Student: One glutamine on a target helix is met by both antibody chains. What am I looking at?

Tutor: A modelled antibody Fv on an Acinetobacter phage gp6-like head-tail connector protein. Every structure and outcome here is a prediction, with no measured affinity behind it.

Student: The target reads: MSDYNITLEKLKQYLSVVHSRDDQFIESLIQVAIEDVQNCIDRRFDDPTTWGNIALVDPSNNIPAPLEAAVKMVVDDLYHNRSTQFDKSLFDNKTFTRLFSPYRKMGV

The starting antibody reads: VH: EVQLVESGGGVVQPGGSLRLSCAASGFTLSKYYMSWIRQAPGKGLEWVSGIYAYSGSIYYRDSVKGRFTISRDNSRKTLYLQMNSLRAEDTAVYYCARIRISGIDYNGMDYWGQGTTVTVSS VL: DIVMTQTPLSLPVTPGEPASISCRSNQDLEDVRGLNLLEWYLQKPGQSPRLLIYKASERASGVPDRFSGSGAGTDFTLRISRVEAEDVGVYYCMQSLEQPYTFGQGTKVDIK

Predicted starting complex, target first:
């Protein structure tokens, strides 16, 4: 069962990867990307006490589409740069910032 | 403290079924790659199945595909292995293990349970 | 499937002496990042396995520094600089590059 419906198959489709040689690497990047997006918003998908007034995860275990898009962008960045470290230049990307900014925890 | 405790082993006839459980405590089960490993009497270690954190991708060794089903219940903090159509060759001690997550690395199976014994005999 | 071959399969040792175990794979274990995804486990008599080394050369938490791993590609070595009586057991290498994960046959280390 996938958490937040962020599957290997979705990420391979986003990356246009049709072979299985990088599956383990992509799997590891999904984990990093979910943690990075949570850090960007200072909220945890698995901890409702961090959600404030935002319904961050729905009853079907989905996160908001903009946050899923942000996860895919992090995986794409890390995959194409063959990096396990989040690239600070992605934080300067206005599209990426607009995706997560409405979900940020304010005031801490 | 991190603990993994297997249960559900027993004696069963060929063609029978068992469901193994692995109770996890001290960590968030859904954040770890979880696996089942077995060891036949007097033999080496053999990886059986695994399930990835977050994506939930599932893998099996070929000899158990279609007969075994790995699953997890995050609310009960339990990993399962449903074993159907059991054969004598499935006789083993079954361990559950987690892979330590450090960034995006797969850092090996840092915690193992004590094992549960499955015996398939006529 | 990636096949892992350990040598020797039986290793009698004298306490205080060094020991080495070889592990060879039939495929390169280097991932796209350049990391060698090879692990070493020790199973002491009557116990569950314990992780010693991961990524070919990184010691797991709580593992004494007399244990070291080296190697790359297809050839890997676990070295014990000074064997102690408590090091008795069966040592396994395992590749974690590709599913299904696969173990070597095991090396039984015993006191002479």
């Amino acid at each position: 069962m996938s958490d937040y419906n962020i599957t290997l198959e979705k990420l391979k489709q986003y990356l246009s990867v049709v072979h299985s040689r990088d599956d383990q690497f992509i799997e590891s990047l999904i984990q990093v990307a979910i943690e990075d997006v949570q850090n960007c918003i200072d909220r945890r998908f698995d901890d409702p006490t961090t959600w404030g007034n935002i319904a961050l995860v729905d009853p079907s275990n989905n996160i908001p589409a903009p946050l899923e898009a942000a996860v895919k962008m992090v995986v794409d960045d890390l995959y194409h740069n063959r990096s396990t470290q989040f690239d600070k230049s992605l934080f300067d990307n206005k599209t990426f910032t607009r995706l997560f900014s409405p979900y940020r925890k304010m005031g801490v | 403290e991190v603990q993994l405790v297997e249960s559900g082993g027993g004696v069963v006839q060929p063609g029978g079924s068992l469901r193994l459980s692995c109770a996890a405590s001290g960590f968030t089960l859904s954040k770890y790659y979880m696996s089942w490993i077995r060891q036949a009497p007097g033999k080496g270690l053999e990886w059986v199945s695994g399930i990835y954190a977050y994506s939930g991708s599932i893998y099996y060794r070929d000899s158990v595909k279609g007969r075994f089903t790995i699953s997890r219940d995050n609310s009960r903090k339990t990993l399962y292995l449903q074993m159907n159509s059991l054969r004598a060759e499935d006789t083993a001690v079954y361990y559950c293990a987690r892979i330590r997550i450090s960034g995006i690395d797969y850092n090996g199976m840092d915690y193992w349970g004590q094992g549960t014994t499955v015996t398939v005999s006529s | 499937d990636i096949v892992m071959t350990q040598t020797p399969l039986s290793l009698p040792v004298t306490p205080g002496e060094p020991a080495s175990i070889s592990c060879r794979s039939n495929q390169d274990l280097e991932d796209v990042r350049g990391l060698n995804l090879l692990e070493w486990y020790l199973q002491k008599p009557g116990q569950s396995p314990r992780l010693l080394i991961y990524k070919a050369s990184e010691r797991a938490s709580g593992v004494p520094d007399r244990f070291s791993g080296s190697g790359a590609g297809t050839d890997f070595t676990l070295r014990i600089s000074r064997v102690e009586a408590e090091d008795v057991g069966v040592y396994y290498c395992m590749q974690s590059l590709e599913q299904p994960y696969t173990f070597g046959q095991g090396t039984k280390v015993d006191i002479k």

Where is that glutamine?

Tutor: It is Gln24, numbering each chain sequentially. Antibody residues carry HC or LC, for heavy or light chain; unprefixed residues are the target's. HC Tyr52, LC Tyr101 and the LC Ser96 backbone hydrogen-bond to Gln24. The starting antibody is our working design.

Student: What about HC Lys31Tyr, Ser55Thr and Ile101Leu with LC Val32Phe?

Tutor: That design ranks far worse. It has no reliable pose, so only the old contacts are known: HC Ser55 in CDR-H2 hydrogen-bonds to Glu27, and LC Val32 in CDR-L1 rests against Asp22 and Phe25. Bulkier replacements may crowd them.

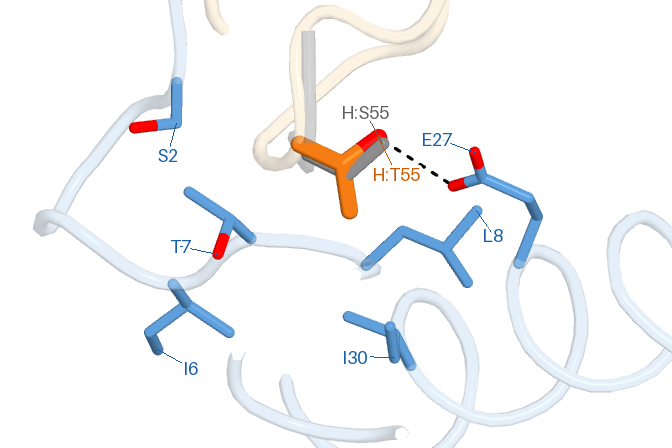
HC Ser55Thr near Glu27 and Ile30, with the old side chain gray, the new orange and target residues blue. These views use one predicted model apiece and draw its polar contacts as dashes; the discussion ignores those that don't recur across predictions.

Student: And HC Lys31Tyr, Tyr52Ser and Tyr106Pro with LC Ser96Asn?

Tutor: Much less likely to bind, by the model, and its placement is uncertain. HC Tyr52, HC Tyr106 and LC Ser96 all contact Gln24 in the working design, so losing both rings may dismantle its surroundings.

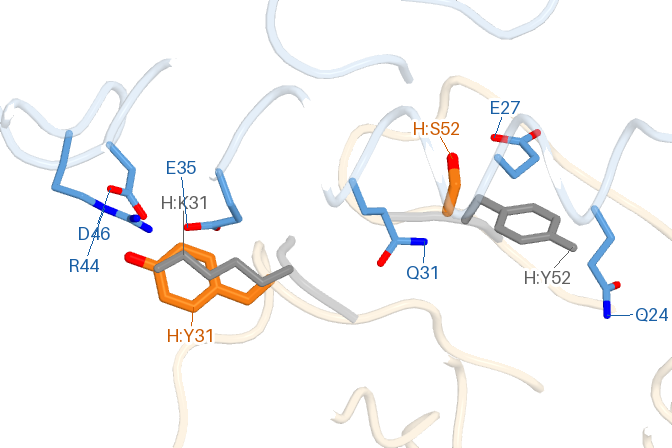
HC Lys31Tyr and Tyr52Ser overlaid on the earlier pose, near Gln24, Glu27 and Arg44.

Student: HC Gly103Glu with LC Arg33Val, Leu37Thr and Leu97Phe?

Tutor: It comes out behind in the prediction, without a dependable pose. LC Arg33 lies against Phe25 in the working design, while the others only graze Val32 or Gln24. Those contacts don't identify a cause.

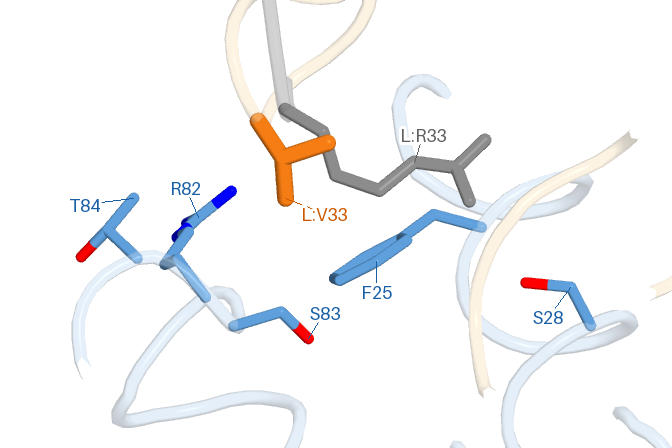
LC Arg33Val near Phe25, Ser28 and Arg82.

Student: HC Ser30Asp, Lys31Tyr, Ser55Asp and Tyr106Lys?

Tutor: A far poorer predicted binder, with no settled pose. Aspartate at HC 55 replaces a hydrogen-bond donor to Glu27 with a like charge, and the HC Tyr106 ring beside Gln24 disappears. Either could matter.

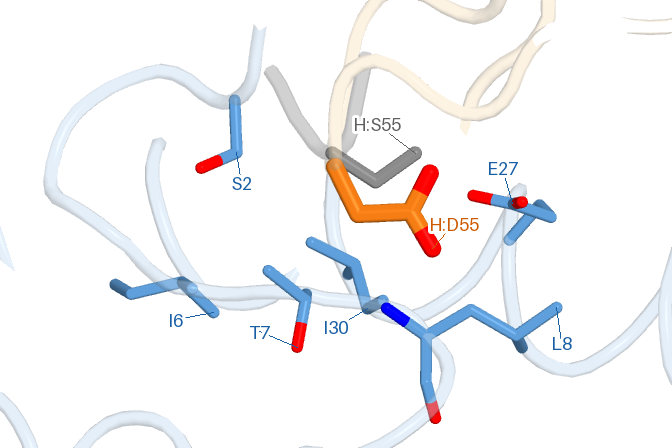
HC Ser55Asp overlaid on the earlier pose, near Thr7 and Glu27.

Student: HC Tyr52Glu with LC Val32Pro?

Tutor: The pair is predicted to be very damaging. No trustworthy pose emerges, but glutamate would remove the hydroxyl bonding to Gln24 and put negative charge beside Glu27. The proline's effect near Phe25 can't be separated out.

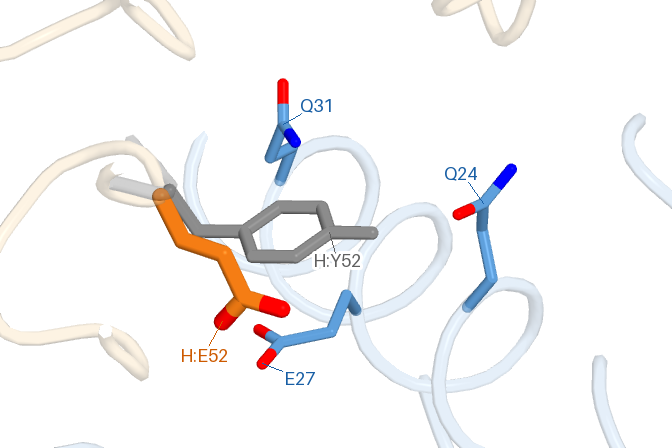
HC Tyr52Glu overlaid on the earlier pose, near Gln24 and Glu27.

Student: HC Tyr33Phe and Asn107Thr with LC Val32Pro and Arg33Ser?

Tutor: This ranks far better and becomes the working design. LC Pro32 and Ser33 both still lie against Phe25, though position 32 leaves Asp22. Neither HC position contacts the target steadily, before or after. Proline may stiffen CDR-L1, but the contacts don't explain the gain. It does suggest that glutamate was the previous design's problem.

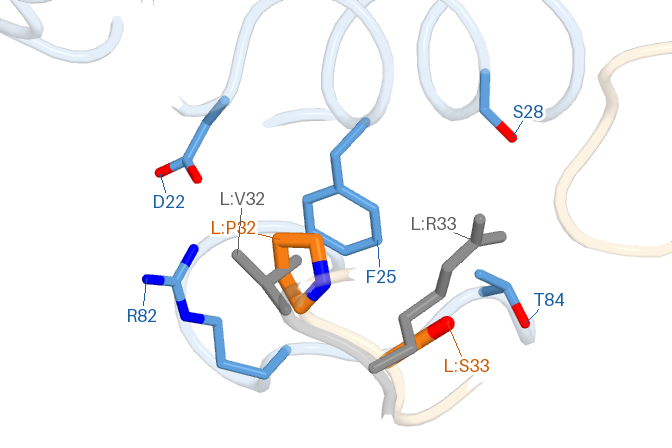
LC Val32Pro and Arg33Ser near Asp22 and Phe25.

Student: HC Tyr52Phe, Tyr54Phe, Ser55Arg and Ser57Gly?

Tutor: They fall far behind in the prediction, leaving the pose unresolved. Each removes a CDR-H2 hydroxyl, and these residues supply hydrogen bonds to Gln24, Glu35 and Glu27. Arginine's attraction to acids apparently can't compensate.

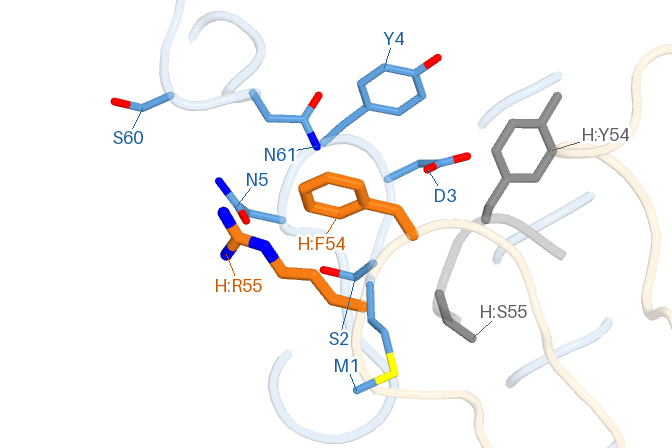
HC Tyr54Phe and Ser55Arg overlaid on the earlier pose, near Asp3 and Tyr4.

Student: HC Ala53Ser, Ile101Leu and Ser102Thr with LC Pro32Gly?

Tutor: By the model, binding is far less likely. HC Ser53 gains a hydrogen bond to Gln31, and LC Gly32 trades Phe25 packing for a backbone bond to Asp22. In CDR-H3, HC 102 leaves Gln31 and HC 101 shifts from Gln24 toward it. HC Tyr52 also loses Gln24, which may outweigh the new bonds.

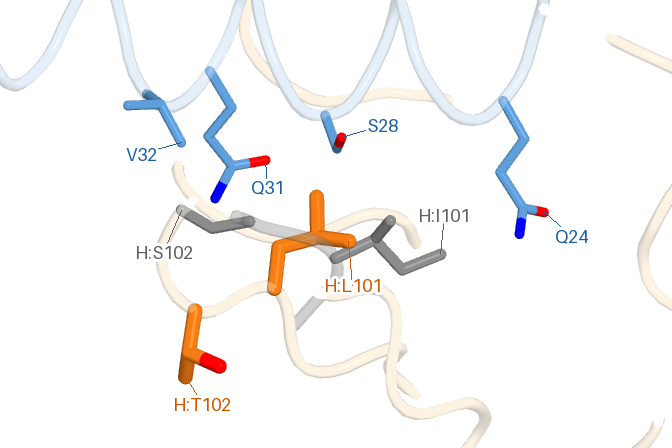
HC Ile101Leu and Ser102Thr near Gln24, Ser28 and Gln31.

Student: HC Tyr52Leu and Tyr59His?

Tutor: That ranks much worse, with no convincing pose. HC Tyr59 only brushes Leu8 and Asp23, so I suspect the leucine, which lacks both the ring and the hydroxyl that meet Gln24.

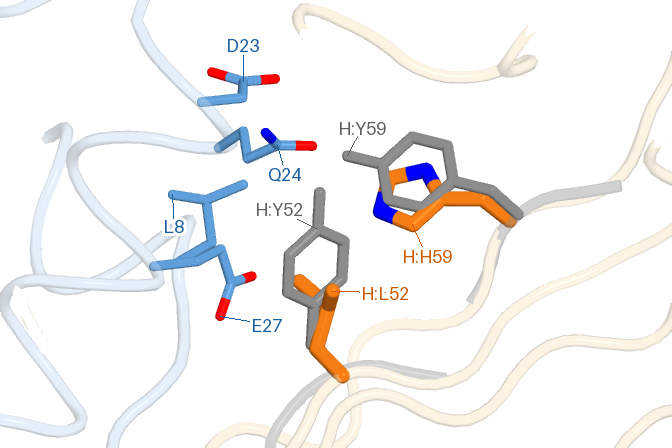
HC Tyr52Leu and Tyr59His near Asp23, Gln24 and Glu27.

Student: HC Tyr52Phe and Ile58Val?

Tutor: A poorer predicted binder. The ring still sits against Gln24 and Glu27, but its hydrogen bond is gone, and HC Val58 loses isoleucine's contact with Met1. New bonds from LC Gln99 to Gln24 and HC Arg72 to the Met1 backbone don't make up the difference. The hydroxyl probably matters, though it isn't the only change.

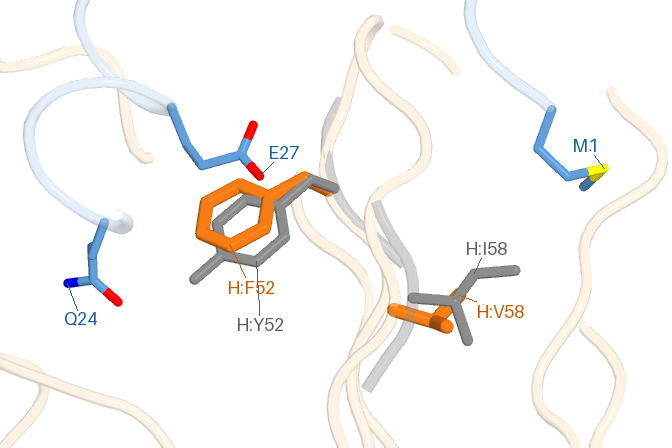
HC Tyr52Phe and Ile58Val near Met1, Gln24 and Glu27.

Student: HC Ile101Tyr with LC Leu37Thr?

Tutor: The prediction puts it far behind. HC 101 swaps Gln24 and Ser28 for Gln31, and LC 37 loses its faint touch on Gln24, although HC Lys31 gains a salt bridge to Asp46. Tyrosine may be too bulky, but LC Leu37Thr also appeared in an earlier poor design.

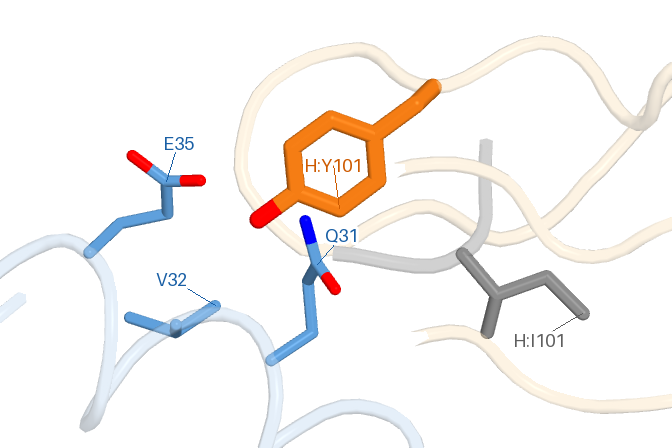
HC Ile101Tyr near Gln31, Val32 and Glu35, with the old binder overlaid on the new pose.

Student: HC Tyr54Trp, Tyr59Asn and Ile101Val with LC Ser96Pro?

Tutor: These are predicted to be strongly damaging, and the pose is unreliable. HC Tyr54 nestles among Asp3, Tyr4, Gln31 and Ile34, where tryptophan may not fit. Proline could also distort the CDR-L3 backbone that bonds to Gln24.

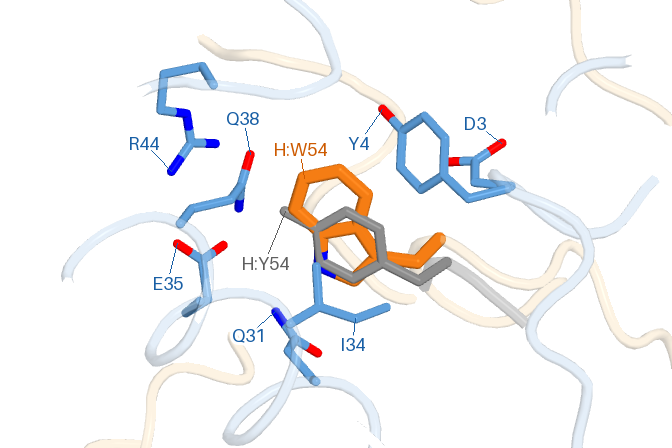
HC Tyr54Trp overlaid on the earlier pose, near Tyr4, Gln31 and Ile34.

Student: HC Ala53Leu, Tyr54Val and Ser102Tyr with LC Pro32Trp?

Tutor: It ranks far worse. HC Val54 keeps the backbone bond to Asp3 and touches Gln31, but loses Tyr4, Ile34 and Glu35. HC Tyr102 reaches Glu35 and LC Trp32 adds Ser83, while HC Tyr52 and Ile101 let go of Gln24. The extra bulk seems to gain peripheral contacts at the centre's expense.

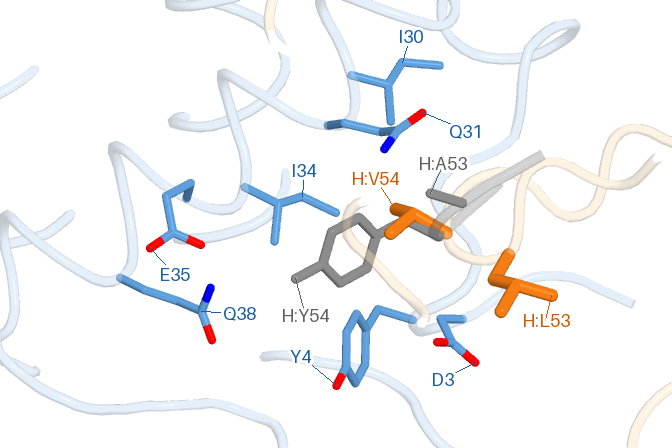
HC Tyr54Val and Ala53Leu near Asp3, Tyr4, Gln31 and Ile34.

Student: HC Tyr52Arg and Ser55Lys?

Tutor: Far less likely to bind, by the model, with no firm pose. Positive charge looks attractive beside Glu27, but long, flexible side chains probably can't reproduce the tyrosine's packing or the serine's short hydrogen bond.

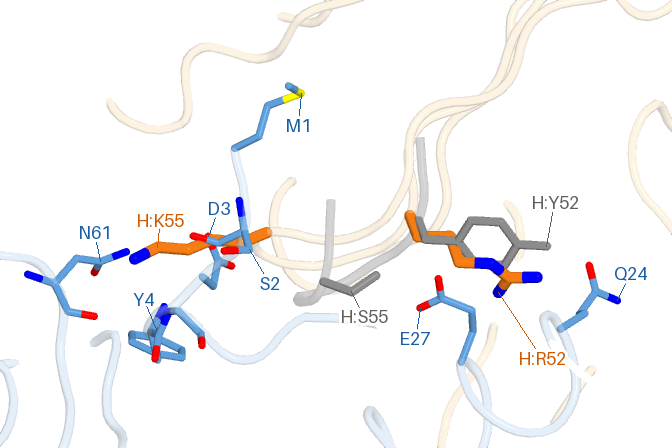
HC Ser55Lys and Tyr52Arg overlaid on the earlier pose, near Asp3, Gln24 and Glu27.

Student: HC Ile101Leu with LC Asp31Gly?

Tutor: This comes out ahead in the prediction and becomes the working design. HC 101 moves from Gln24 and Ser28 to Gln31, and LC 31 gives up a marginal Phe25 contact. HC Lys31 leaves the like-charged Arg44 and pairs with Asp46, while HC Ser30 and Tyr59 gain hydrogen bonds to Asp3 and Asp23. Those bonds may help, but neither substitution earns sole credit: the leucine, the shift to Gln31 and the salt bridge all appeared in poorer designs too.

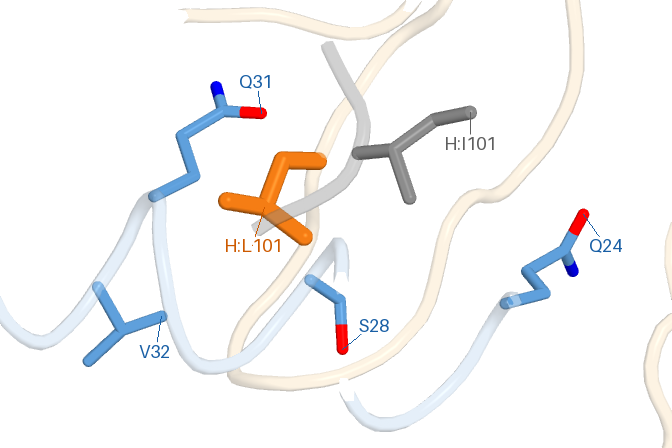
HC Ile101Leu near Gln24, Ser28 and Gln31.

Student: Which design is best overall?

Tutor: That one, a far better predicted binder than the start, with a confidently modelled interface. It carries HC Tyr33Phe, Ile101Leu and Asn107Thr with LC Asp31Gly, Val32Pro and Arg33Ser: VH: EVQLVESGGGVVQPGGSLRLSCAASGFTLSKYFMSWIRQAPGKGLEWVSGIYAYSGSIYYRDSVKGRFTISRDNSRKTLYLQMNSLRAEDTAVYYCARIRLSGIDYTGMDYWGQGTTVTVSS VL: DIVMTQTPLSLPVTPGEPASISCRSNQDLEGPSGLNLLEWYLQKPGQSPRLLIYKASERASGVPDRFSGSGAGTDFTLRISRVEAEDVGVYYCMQSLEQPYTFGQGTKVDIK

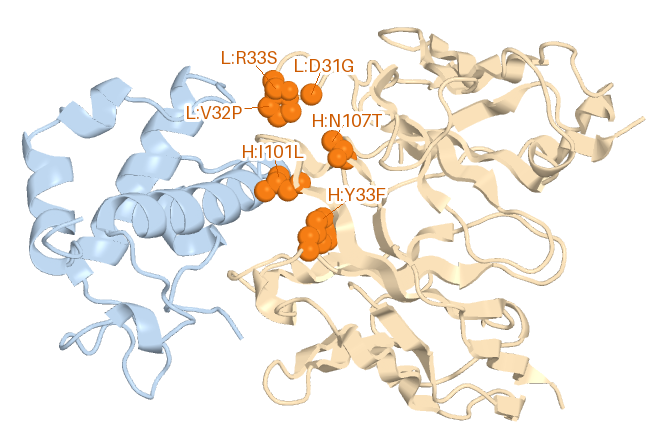
The final complex, with the target pale blue, the binder pale orange and side chains differing from the start as orange spheres.

Student: So what does this target want?

Tutor: The predictions favor enclosing Gln24 with tyrosines at HC 52, HC 106 and LC 101, plus backbone bonds from LC 96 and 97. Glu27 suits small hydroxyl donors at HC 55 and 57. HC Tyr54 supplies a ring against Tyr4, Gln31 and Ile34 and a backbone bond to Asp3. Aliphatic side chains serve at HC 101, against Gln31, and at HC 104, against Phe25, Leu29 and the Arg82 to Thr84 loop. Compact LC Pro32 covers Phe25, and HC Lys31 complements Asp46.

Most substitutions came in groups, so individual blame is uncertain. Still, the predictions argue against replacing HC Tyr52 or Tyr54, putting either charge at HC 52 or 55, and gaining peripheral contacts at the cost of the hydrogen bonds to Gln24.